Student: The target is a bacterial YadA C-terminal domain-containing protein.

Target sequence: MRQALADTSPKVGANSRQLANHEGRIQSLESTSSSKFADLNKQVDDNRKRAGAGIAGVAAIANIPQVIQGQTFAVGAGVGNTDGESALAVGFSARATENVVVNAFVSNDT

Starting minibinder: SPNYTLIIIDILFADGSEVTVIIPKLGGRIRIIIIVKRVEDGKVDEEVEVVDAPEDDEEKKREVIEKILDITMELVLANQ

Structure prediction before any mutation:
């Protein structure tokens, strides 16, 4: 009788420790999953901002005039704005020869 | 927010040929997109090359610049 109770007591203790371990592992998995989801959402948001900044940059560059016949070079600046993202661009356009025009532009988001 | 720098170099030739270099820079990485449009005897051929590198890889950048210069010289000579 007493030996049977002693044998039962270790099993209850082992099951209780396994249950507590499983609960701790579940909580750890939930925390890790939540953190990974938050990191992914931030990454998605950052990527949207980067894409918008890139589009604004292209728009800013497109507003800079290029040299045409009769001009040797031009310099200019442009701005672009897309969905709350903005960029400033500067650049030049130069006729290096009668047969060659060189354009160079740089933009940064603001 | 992270800075996004965009560099565009565009070289237009009288025959309609064109060399375009697009360099988006973000987070210490650089991508170099080279678009070469060649016009010969009314035919148009367009090639695109993309190079990805760390921004501080000076050897890779030198190699790409040399390639761009070689292509540009080829087209300069063709447009004399």
């Amino acid at each position: 009788m007493r030996q049977a109770l002693a044998d039962t007591s270790p099993k209850v203790g082992a099951n209780s420790r396994q249950l507590a371990n499983h609960e701790g592992r579940i909580q750890s998995l939930e925390s890790t999953s939540s953190s990974k989801f938050a990191d992914l959402n931030k990454q998605v948001d950052d990527n949207r901002k980067r894409a918008g900044a890139g589009i604004a940059g292209v728009a800013a560059i497109a507003n800079i005039p290029q040299v045409i016949q009769g001009q040797t070079f031009a310099v200019g600046a442009g701005v672009g704005n897309t969905d709350g993202e903005s960029a400033l661009a500067v650049g030049f356009s130069a006729r290096a020869t009668e047969n060659v025009v060189v354009n160079a532009f740089v933009s940064n988001d603001t | 927010s992270p800075n996004y720098t965009l560099i565009i170099i565009d070289i237009l030739f009288a025959d309609g040929s064109e060399v375009t270099v697009i360099i988006p820079k973000l987070g210490g990485r650089i991508r170099i997109i080279i678009i070469v449009k060649r016009v010969e005897d009314g035919k148009v051929d367009e090639e695109v090359e993309v190079v990805d590198a760390p921004e501080d890889d000076e050897e890779k950048k030198r190699e790409v610049i040399e390639k761009i210069l070689d292509i540009t010289m080829e087209l300069v000579l063709a447009n004399q």

Every structure and outcome here reflects a computed view of the interface, not a laboratory measurement.

For the first trial, can I order p.Pro2Lys/p.Leu12Glu without worrying about losing binding?

Tutor: Yes, predicted binding holds steady, so the starting design remains the current lead. Binder Lys2 makes a backbone hydrogen bond to target Asp109, which proline only grazes. Glu12 keeps leucine's backbone pairing with target Val101, a contact that needs no particular side chain.

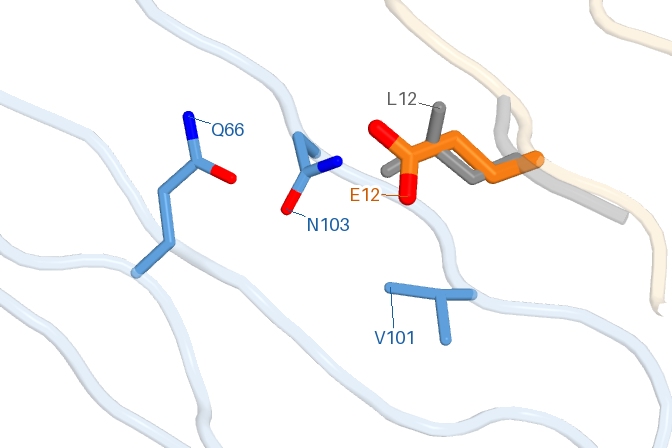
Binder p.Leu12Glu near target Gln66, Val101 and Asn103, with the old side chain gray, the new one orange and target residues blue. Only one of the repeated predictions is pictured each time, with dashes for its possible hydrogen bonds; the discussion ignores those that don't recur across predictions.

Student: Does p.Asp10Glu/p.Leu12Tyr bind the target more tightly than the current lead?

Tutor: No, predicted binding is essentially unchanged. Both positions lie in the binder's first strand and keep their backbone bonds to target Asn103 and Val101. The longer Glu10 adds a hydrogen bond to Asn103, without a detectable benefit for the pair.

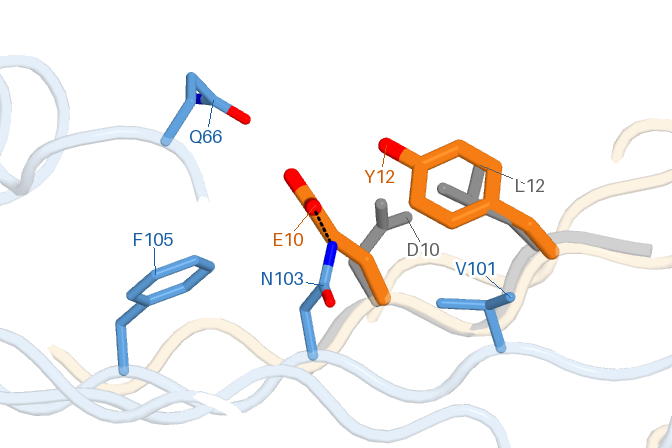
Binder p.Asp10Glu/p.Leu12Tyr with target Gln66, Val101, Asn103 and Phe105.

Student: Where does p.Leu26Phe/p.Asn79Gly stand relative to the current lead?

Tutor: Level with it in the predictions. Phe26, in the binder's second strand, rests against target Arg50 just as leucine does. Gly79, in the binder's helix, gives up asparagine's hydrogen bond to target Asn99, which suggests that bond is dispensable.

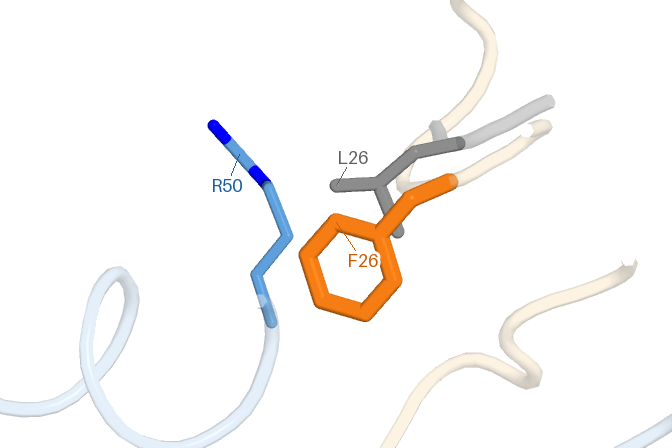
Binder p.Leu26Phe beside target Arg50.

Student: Can I order p.Leu6Ile without risking binding?

Tutor: Yes, binding is predicted to improve, and this becomes the current lead. Leucine touches target Val58 and Ile61, whereas isoleucine settles against Gly54 and Gly57 on the same helix, keeping the backbone pairing with target Ser107. Binder Asn3 also gains a backbone hydrogen bond to target Asp109. Glycines leave a helix surface open to close packing, and isoleucine, branched near the backbone, may fit there better while also favoring a strand.

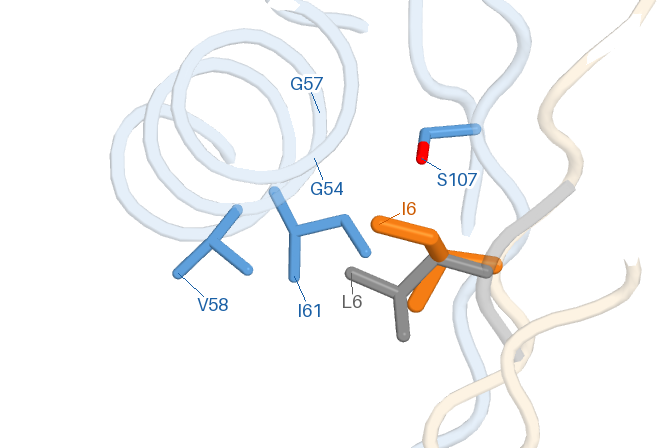
Binder p.Leu6Ile with target Gly54, Gly57, Val58, Ile61 and Ser107.

Student: Does p.Pro2Asn/p.Asp10Gln bind more tightly than the current lead?

Tutor: No, modelled binding stays about the same. Binder Asn2 is much busier than proline, contacting target Arg50 and Ala53 and hydrogen bonding to Glu85 and Asp109. Gln10 adds a bond to target Asn103, while binder Ile11 slips off target Val102. Polar groups give up bonds to water when they pair, so extra hydrogen bonds may bring little net gain.

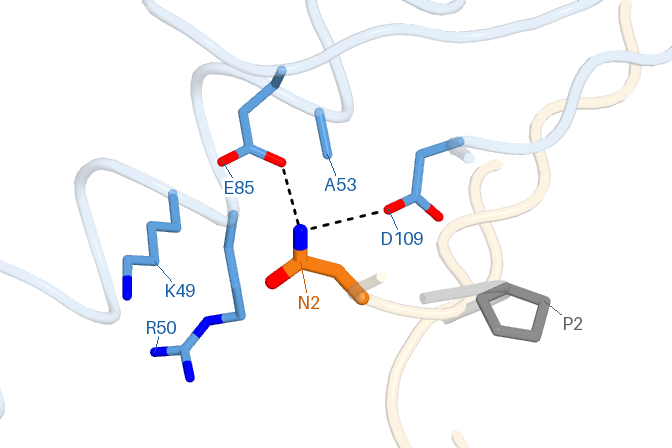
Binder p.Pro2Asn, with the old binder laid onto the new pose, near target Lys49, Arg50, Ala53, Glu85 and Asp109.

Student: How does p.Asn3Lys/p.Ala14Tyr compare with the current lead?

Tutor: It is predicted to fall behind. In the binder's opening loop, Lys3 loses asparagine's backbone hydrogen bond to target Asp109 and only brushes that region. Tyr14, just past the first strand, keeps alanine's contacts with target Asn99. The lost bond is a plausible cause, but the two mutations cannot be separated.

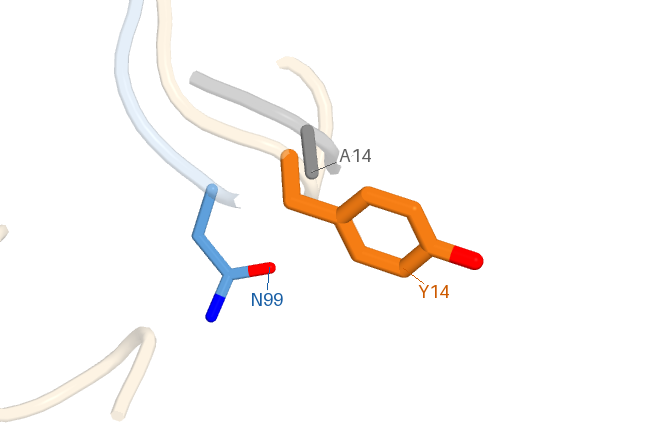
Binder p.Ala14Tyr beside target Asn99.

Student: Can I order p.Ser1Asp/p.Ile6Leu without losing binding?

Tutor: No, predicted binding drops. Binder Leu6 still touches target Gly57 but loses Gly54, and Asp1 loses serine's faint contact with target Asp109 and Thr110. Leucine's return probably contributes, given the earlier single mutation at position 6. Repulsion between the two aspartates might add to it.

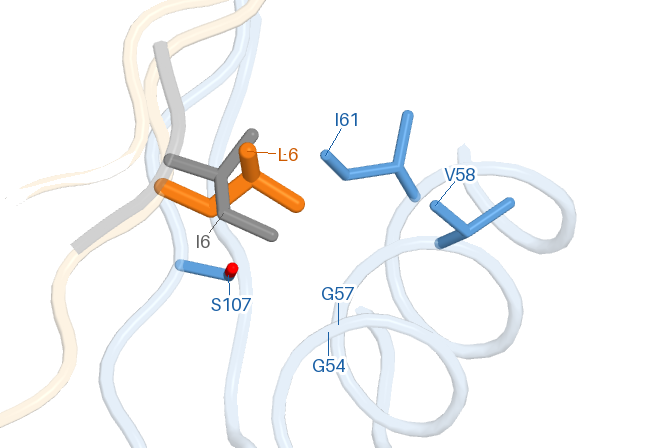
Binder p.Ile6Leu with target Gly54, Gly57, Val58, Ile61 and Ser107.

Student: Is p.Ile8Val/p.Asp10Gln a tighter binder than the current lead?

Tutor: No, the prediction is essentially unchanged. The shorter Val8 stays paired with and packed against target Phe105 but no longer reaches Ile61, and Gln10 again bonds to target Asn103. Binder Leu12 gains packing with target Val101 while Ile11 loses it with Val102, so small gains and losses may cancel.

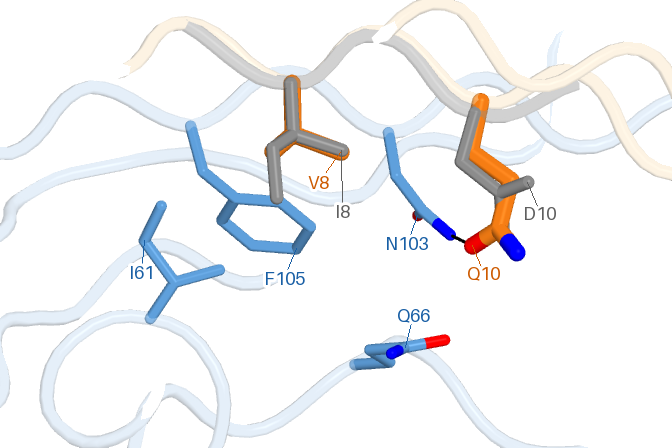
Binder p.Ile8Val/p.Asp10Gln with target Ile61, Gln66, Asn103 and Phe105.

Student: Where does p.Ile8Leu alone stand?

Tutor: Level with the current lead, as computed. Like isoleucine, binder Leu8 touches both target Ile61 and Phe105 and keeps the backbone pairing, although binder Ile7 loses contact with target Val106. This hydrophobic patch seems less particular about shape than the glycine surface facing binder position 6.

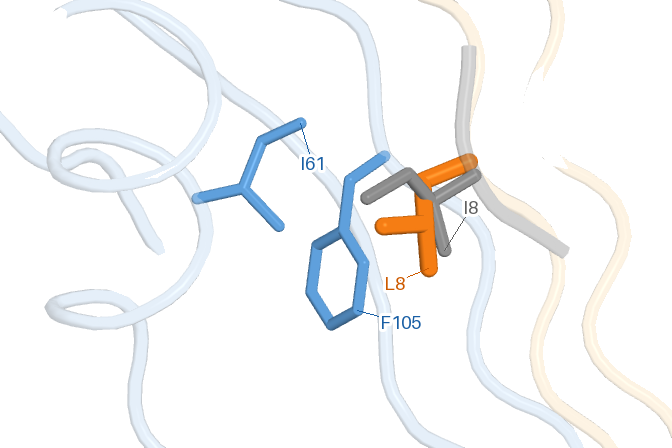
Binder p.Ile8Leu with target Ile61 and Phe105.

Student: Can I order p.Tyr4Arg without worrying about binding?

Tutor: No, binding is expected to drop. At the start of the binder's first strand, tyrosine lies against target Arg50, Ala53 and Gly54. Arginine keeps the backbone bonds to target Asp109 but loses Ala53 and Gly54, and brings a positive charge close to Arg50. Binder Asn3, Ile6 and Leu26 each lose a contact too. Repulsion and the missing ring probably loosen this whole corner.

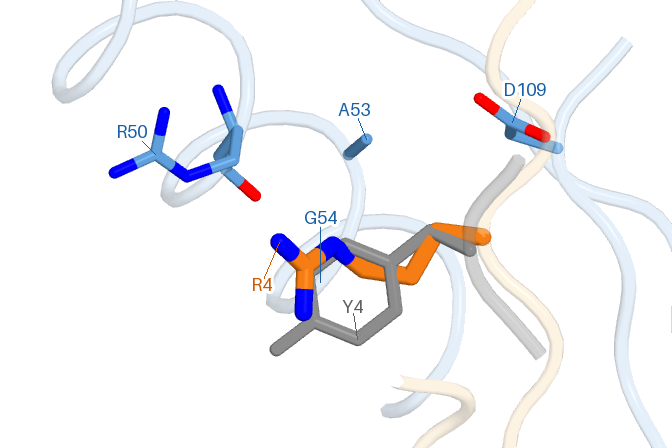
Binder p.Tyr4Arg with target Arg50, Ala53, Gly54 and Asp109.

Student: Does p.Ile9Pro/p.Leu12Phe bind more tightly than the current lead?

Tutor: No, predicted binding is far weaker. Locally little changes: binder position 9 only skims target Asn103 and Ala104 either way, and Phe12 still pairs with Val101. Farther off, binder Asn3 loses its bond to target Asp109, and Ile11 its packing with Val102. Proline is the likelier culprit, since it lacks an amide hydrogen and distorts strands, whereas position 12 accepts tyrosine in an earlier pair.

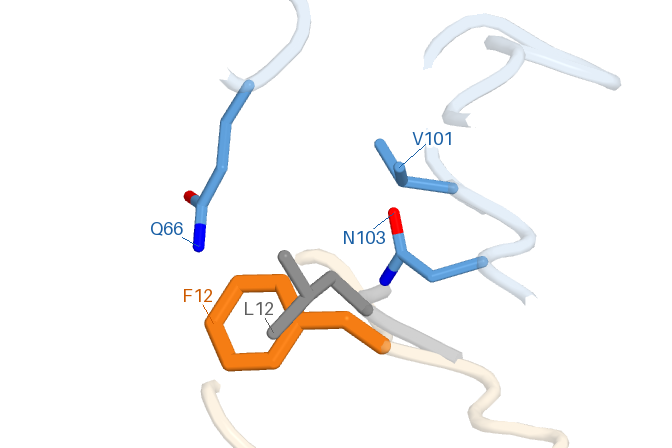
Binder p.Leu12Phe with target Gln66, Val101 and Asn103.

Student: Where does p.Ile6Pro/p.Ile11Met stand against the current lead?

Tutor: Far behind, and the prediction cannot place the binder reliably, so there are no new contacts to interpret. In the current lead, Ile6 covers target Gly54 and Gly57 and pairs with Ser107, while Ile11 touches target Val102. Proline cannot donate a backbone hydrogen bond, so it probably breaks the pairing, though methionine's share is unknown.

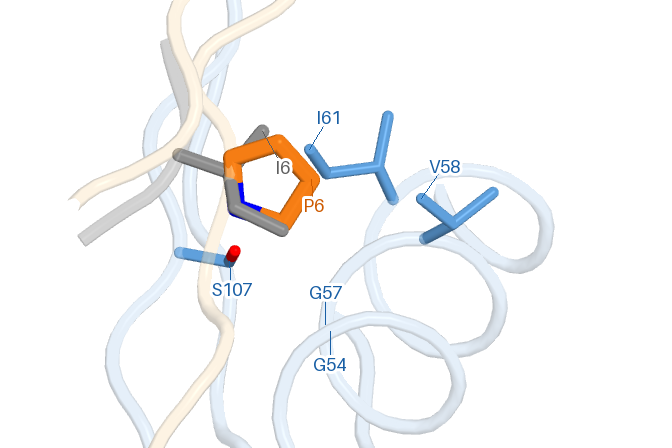
Binder p.Ile6Pro, laid onto the earlier design's pose, with target Gly54, Gly57, Val58, Ile61 and Ser107.

Student: Can I order p.Thr5Trp without losing binding?

Tutor: No, binding likely drops in the predictions. Binder Thr5 hydrogen bonds to target Asn108, whereas tryptophan merely leans on it. Binder Tyr4 gains packing with target Asp109, but Ile6 loses Gly57. A small polar side chain seems to suit this asparagine better than a bulky ring, which may also nudge the strand.

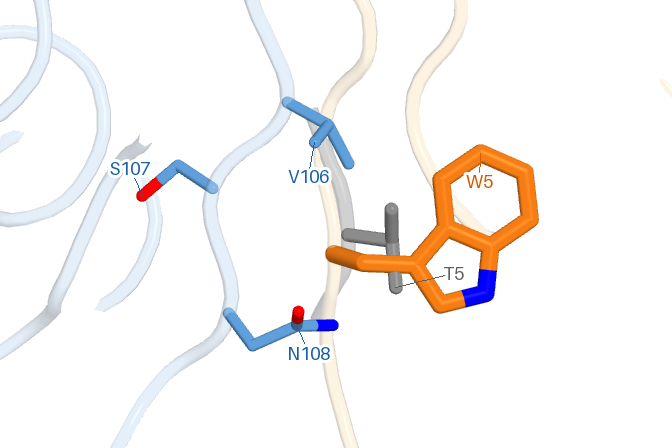
Binder p.Thr5Trp with target Val106, Ser107 and Asn108.

Student: Does p.Ser1Ala/p.Asp10Thr bind more tightly than the current lead?

Tutor: Yes, it is predicted to, and it takes over as the current lead with Ile6 retained. Binder Ala1, like serine, hardly meets the target. Thr10 keeps the backbone pairing with target Asn103 and adds a hydrogen bond to it. Binder Leu12 gains packing with target Val101, while Ile8 and Ile11 lose theirs with Phe105 and Val102. Glutamate and glutamine also bond to Asn103 without an overall gain, so threonine's preference for strands may matter more, but neither mutation is tested alone.

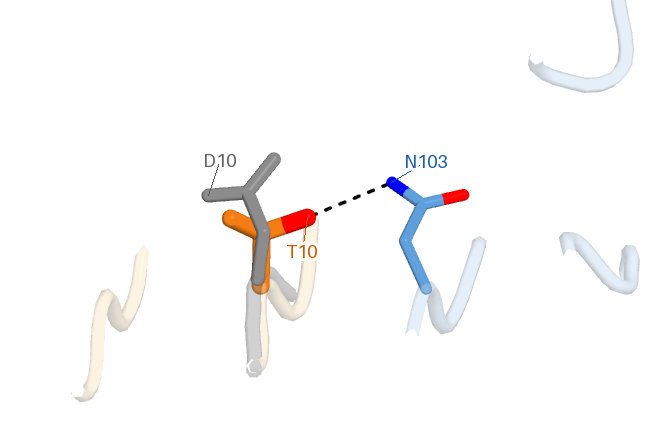
Binder p.Asp10Thr beside target Asn103.

Student: How does p.Ile7Arg/p.Phe13Ala compare with the current lead?

Tutor: Its predicted binding is far behind. Binder Arg7 still touches target Val106, but puts a charge beside a hydrophobic residue. Ala13 is too short to reproduce phenylalanine's packing with target Val100. Binder Ile11 and Val76 pick up target Val102 and Val100, while Pro2 and Asn3 lose contacts. Both mutations strip hydrophobic surface from the same face of the strand, and either could be responsible.

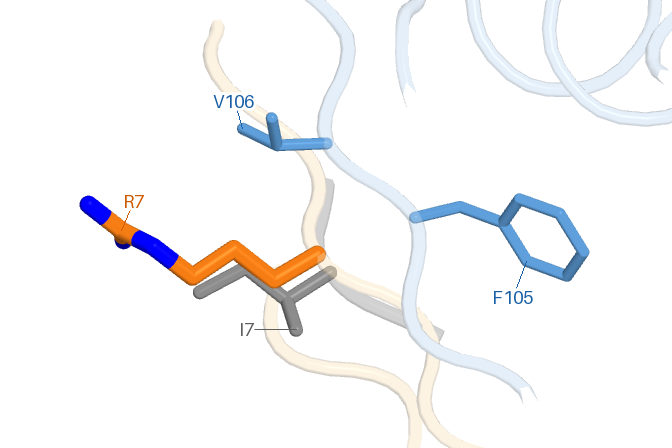
Binder p.Ile7Arg with target Phe105 and Val106.

Student: Can I order p.Pro2Ile/p.Ile11Phe without risking binding?

Tutor: Yes, modelled binding improves, and both mutations carry forward into the current lead. Binder Ile2 loses proline's contact with target Lys49, keeps Arg50 and Ala53, and adds a backbone hydrogen bond to Asp109. Phe11 packs against target Val102, which isoleucine only grazes in the previous lead. Binder Ala1 also settles onto target Asp109 and Thr110. Better packing at both sites is a plausible explanation, but the credit cannot be divided.

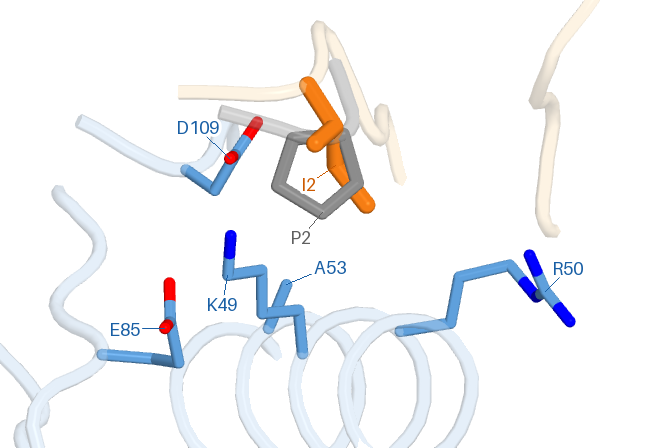
Binder p.Pro2Ile with target Lys49, Arg50, Ala53, Glu85 and Asp109.

Student: Does p.Tyr4Lys bind more tightly than the current lead?

Tutor: No, binding is predicted to be far weaker. Binder Lys4 keeps tyrosine's contacts with target Ala53, Gly54 and Asp109, while Ala1 loses its packing with Asp109 and Ile6 with Gly57. Those changes hardly explain so large a drop. Since arginine also fares worse here, I infer that a flexible, positive side chain near target Arg50 is a poor substitute for the ring.

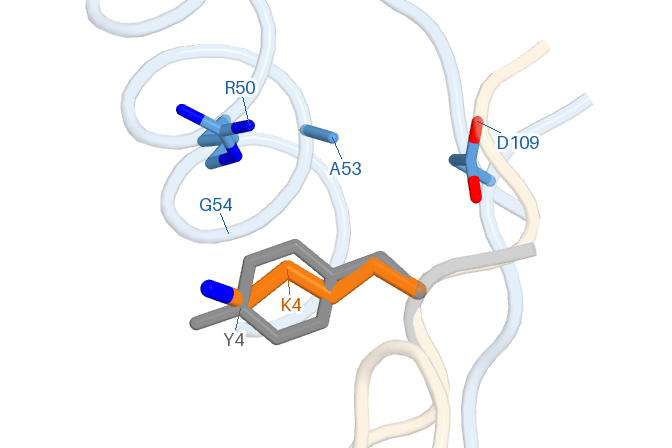
Binder p.Tyr4Lys with target Arg50, Ala53, Gly54 and Asp109.

Student: Which design comes out best overall?

Tutor: The one carrying p.Ser1Ala/p.Pro2Ile/p.Leu6Ile/p.Asp10Thr/p.Ile11Phe. Its predicted binding is far better than the starting design's, and its interface is modelled with confidence.

Final sequence: AINYTIIIITFLFADGSEVTVIIPKLGGRIRIIIIVKRVEDGKVDEEVEVVDAPEDDEEKKREVIEKILDITMELVLANQ

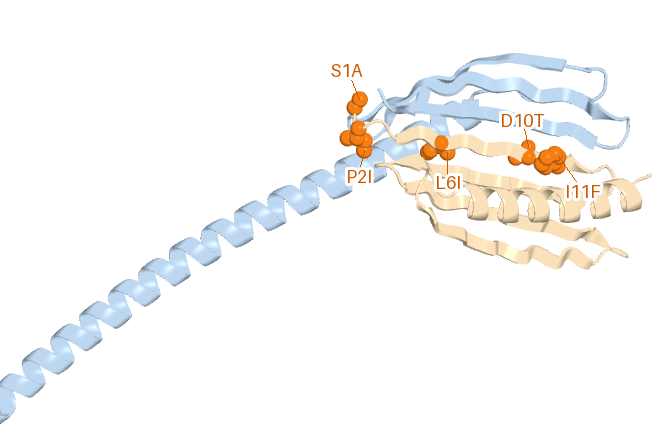
The final complex, with the target pale blue, the binder pale orange and side chains that differ from the start as orange spheres.

Student: What does this target want from a binder?

Tutor: The predictions favor an unbroken strand running antiparallel to the target's own, with binder positions 4, 6, 8, 10, 12 and 14 pairing through their backbones with target Asp109, Ser107, Phe105, Asn103, Val101 and Asn99.

Toward the target's helix, they favor tyrosine at binder position 4 over Ala53 and Gly54, isoleucine at 6 over Gly54 and Gly57, and an aliphatic residue at 8 near Ile61. On the strand's other face, the best design sets Ile7, Phe11 and Phe13 against target Val106, Val102 and Val100. Threonines at binder positions 5 and 10 suit target Asn108 and Asn103, and Ile2 and Asn3 help hold the opening loop against target Asp109. The support for positions 2, 3, 7, 10, 11 and 13 comes only from paired mutations. Binder positions 12, 26 and 79 appear more forgiving.

The predictions argue against proline within the strand, a positive charge at position 4, a bulky ring at 5, and stripping the hydrophobic face at 7 and 13. Extra hydrogen bonds alone do not reliably improve predicted binding.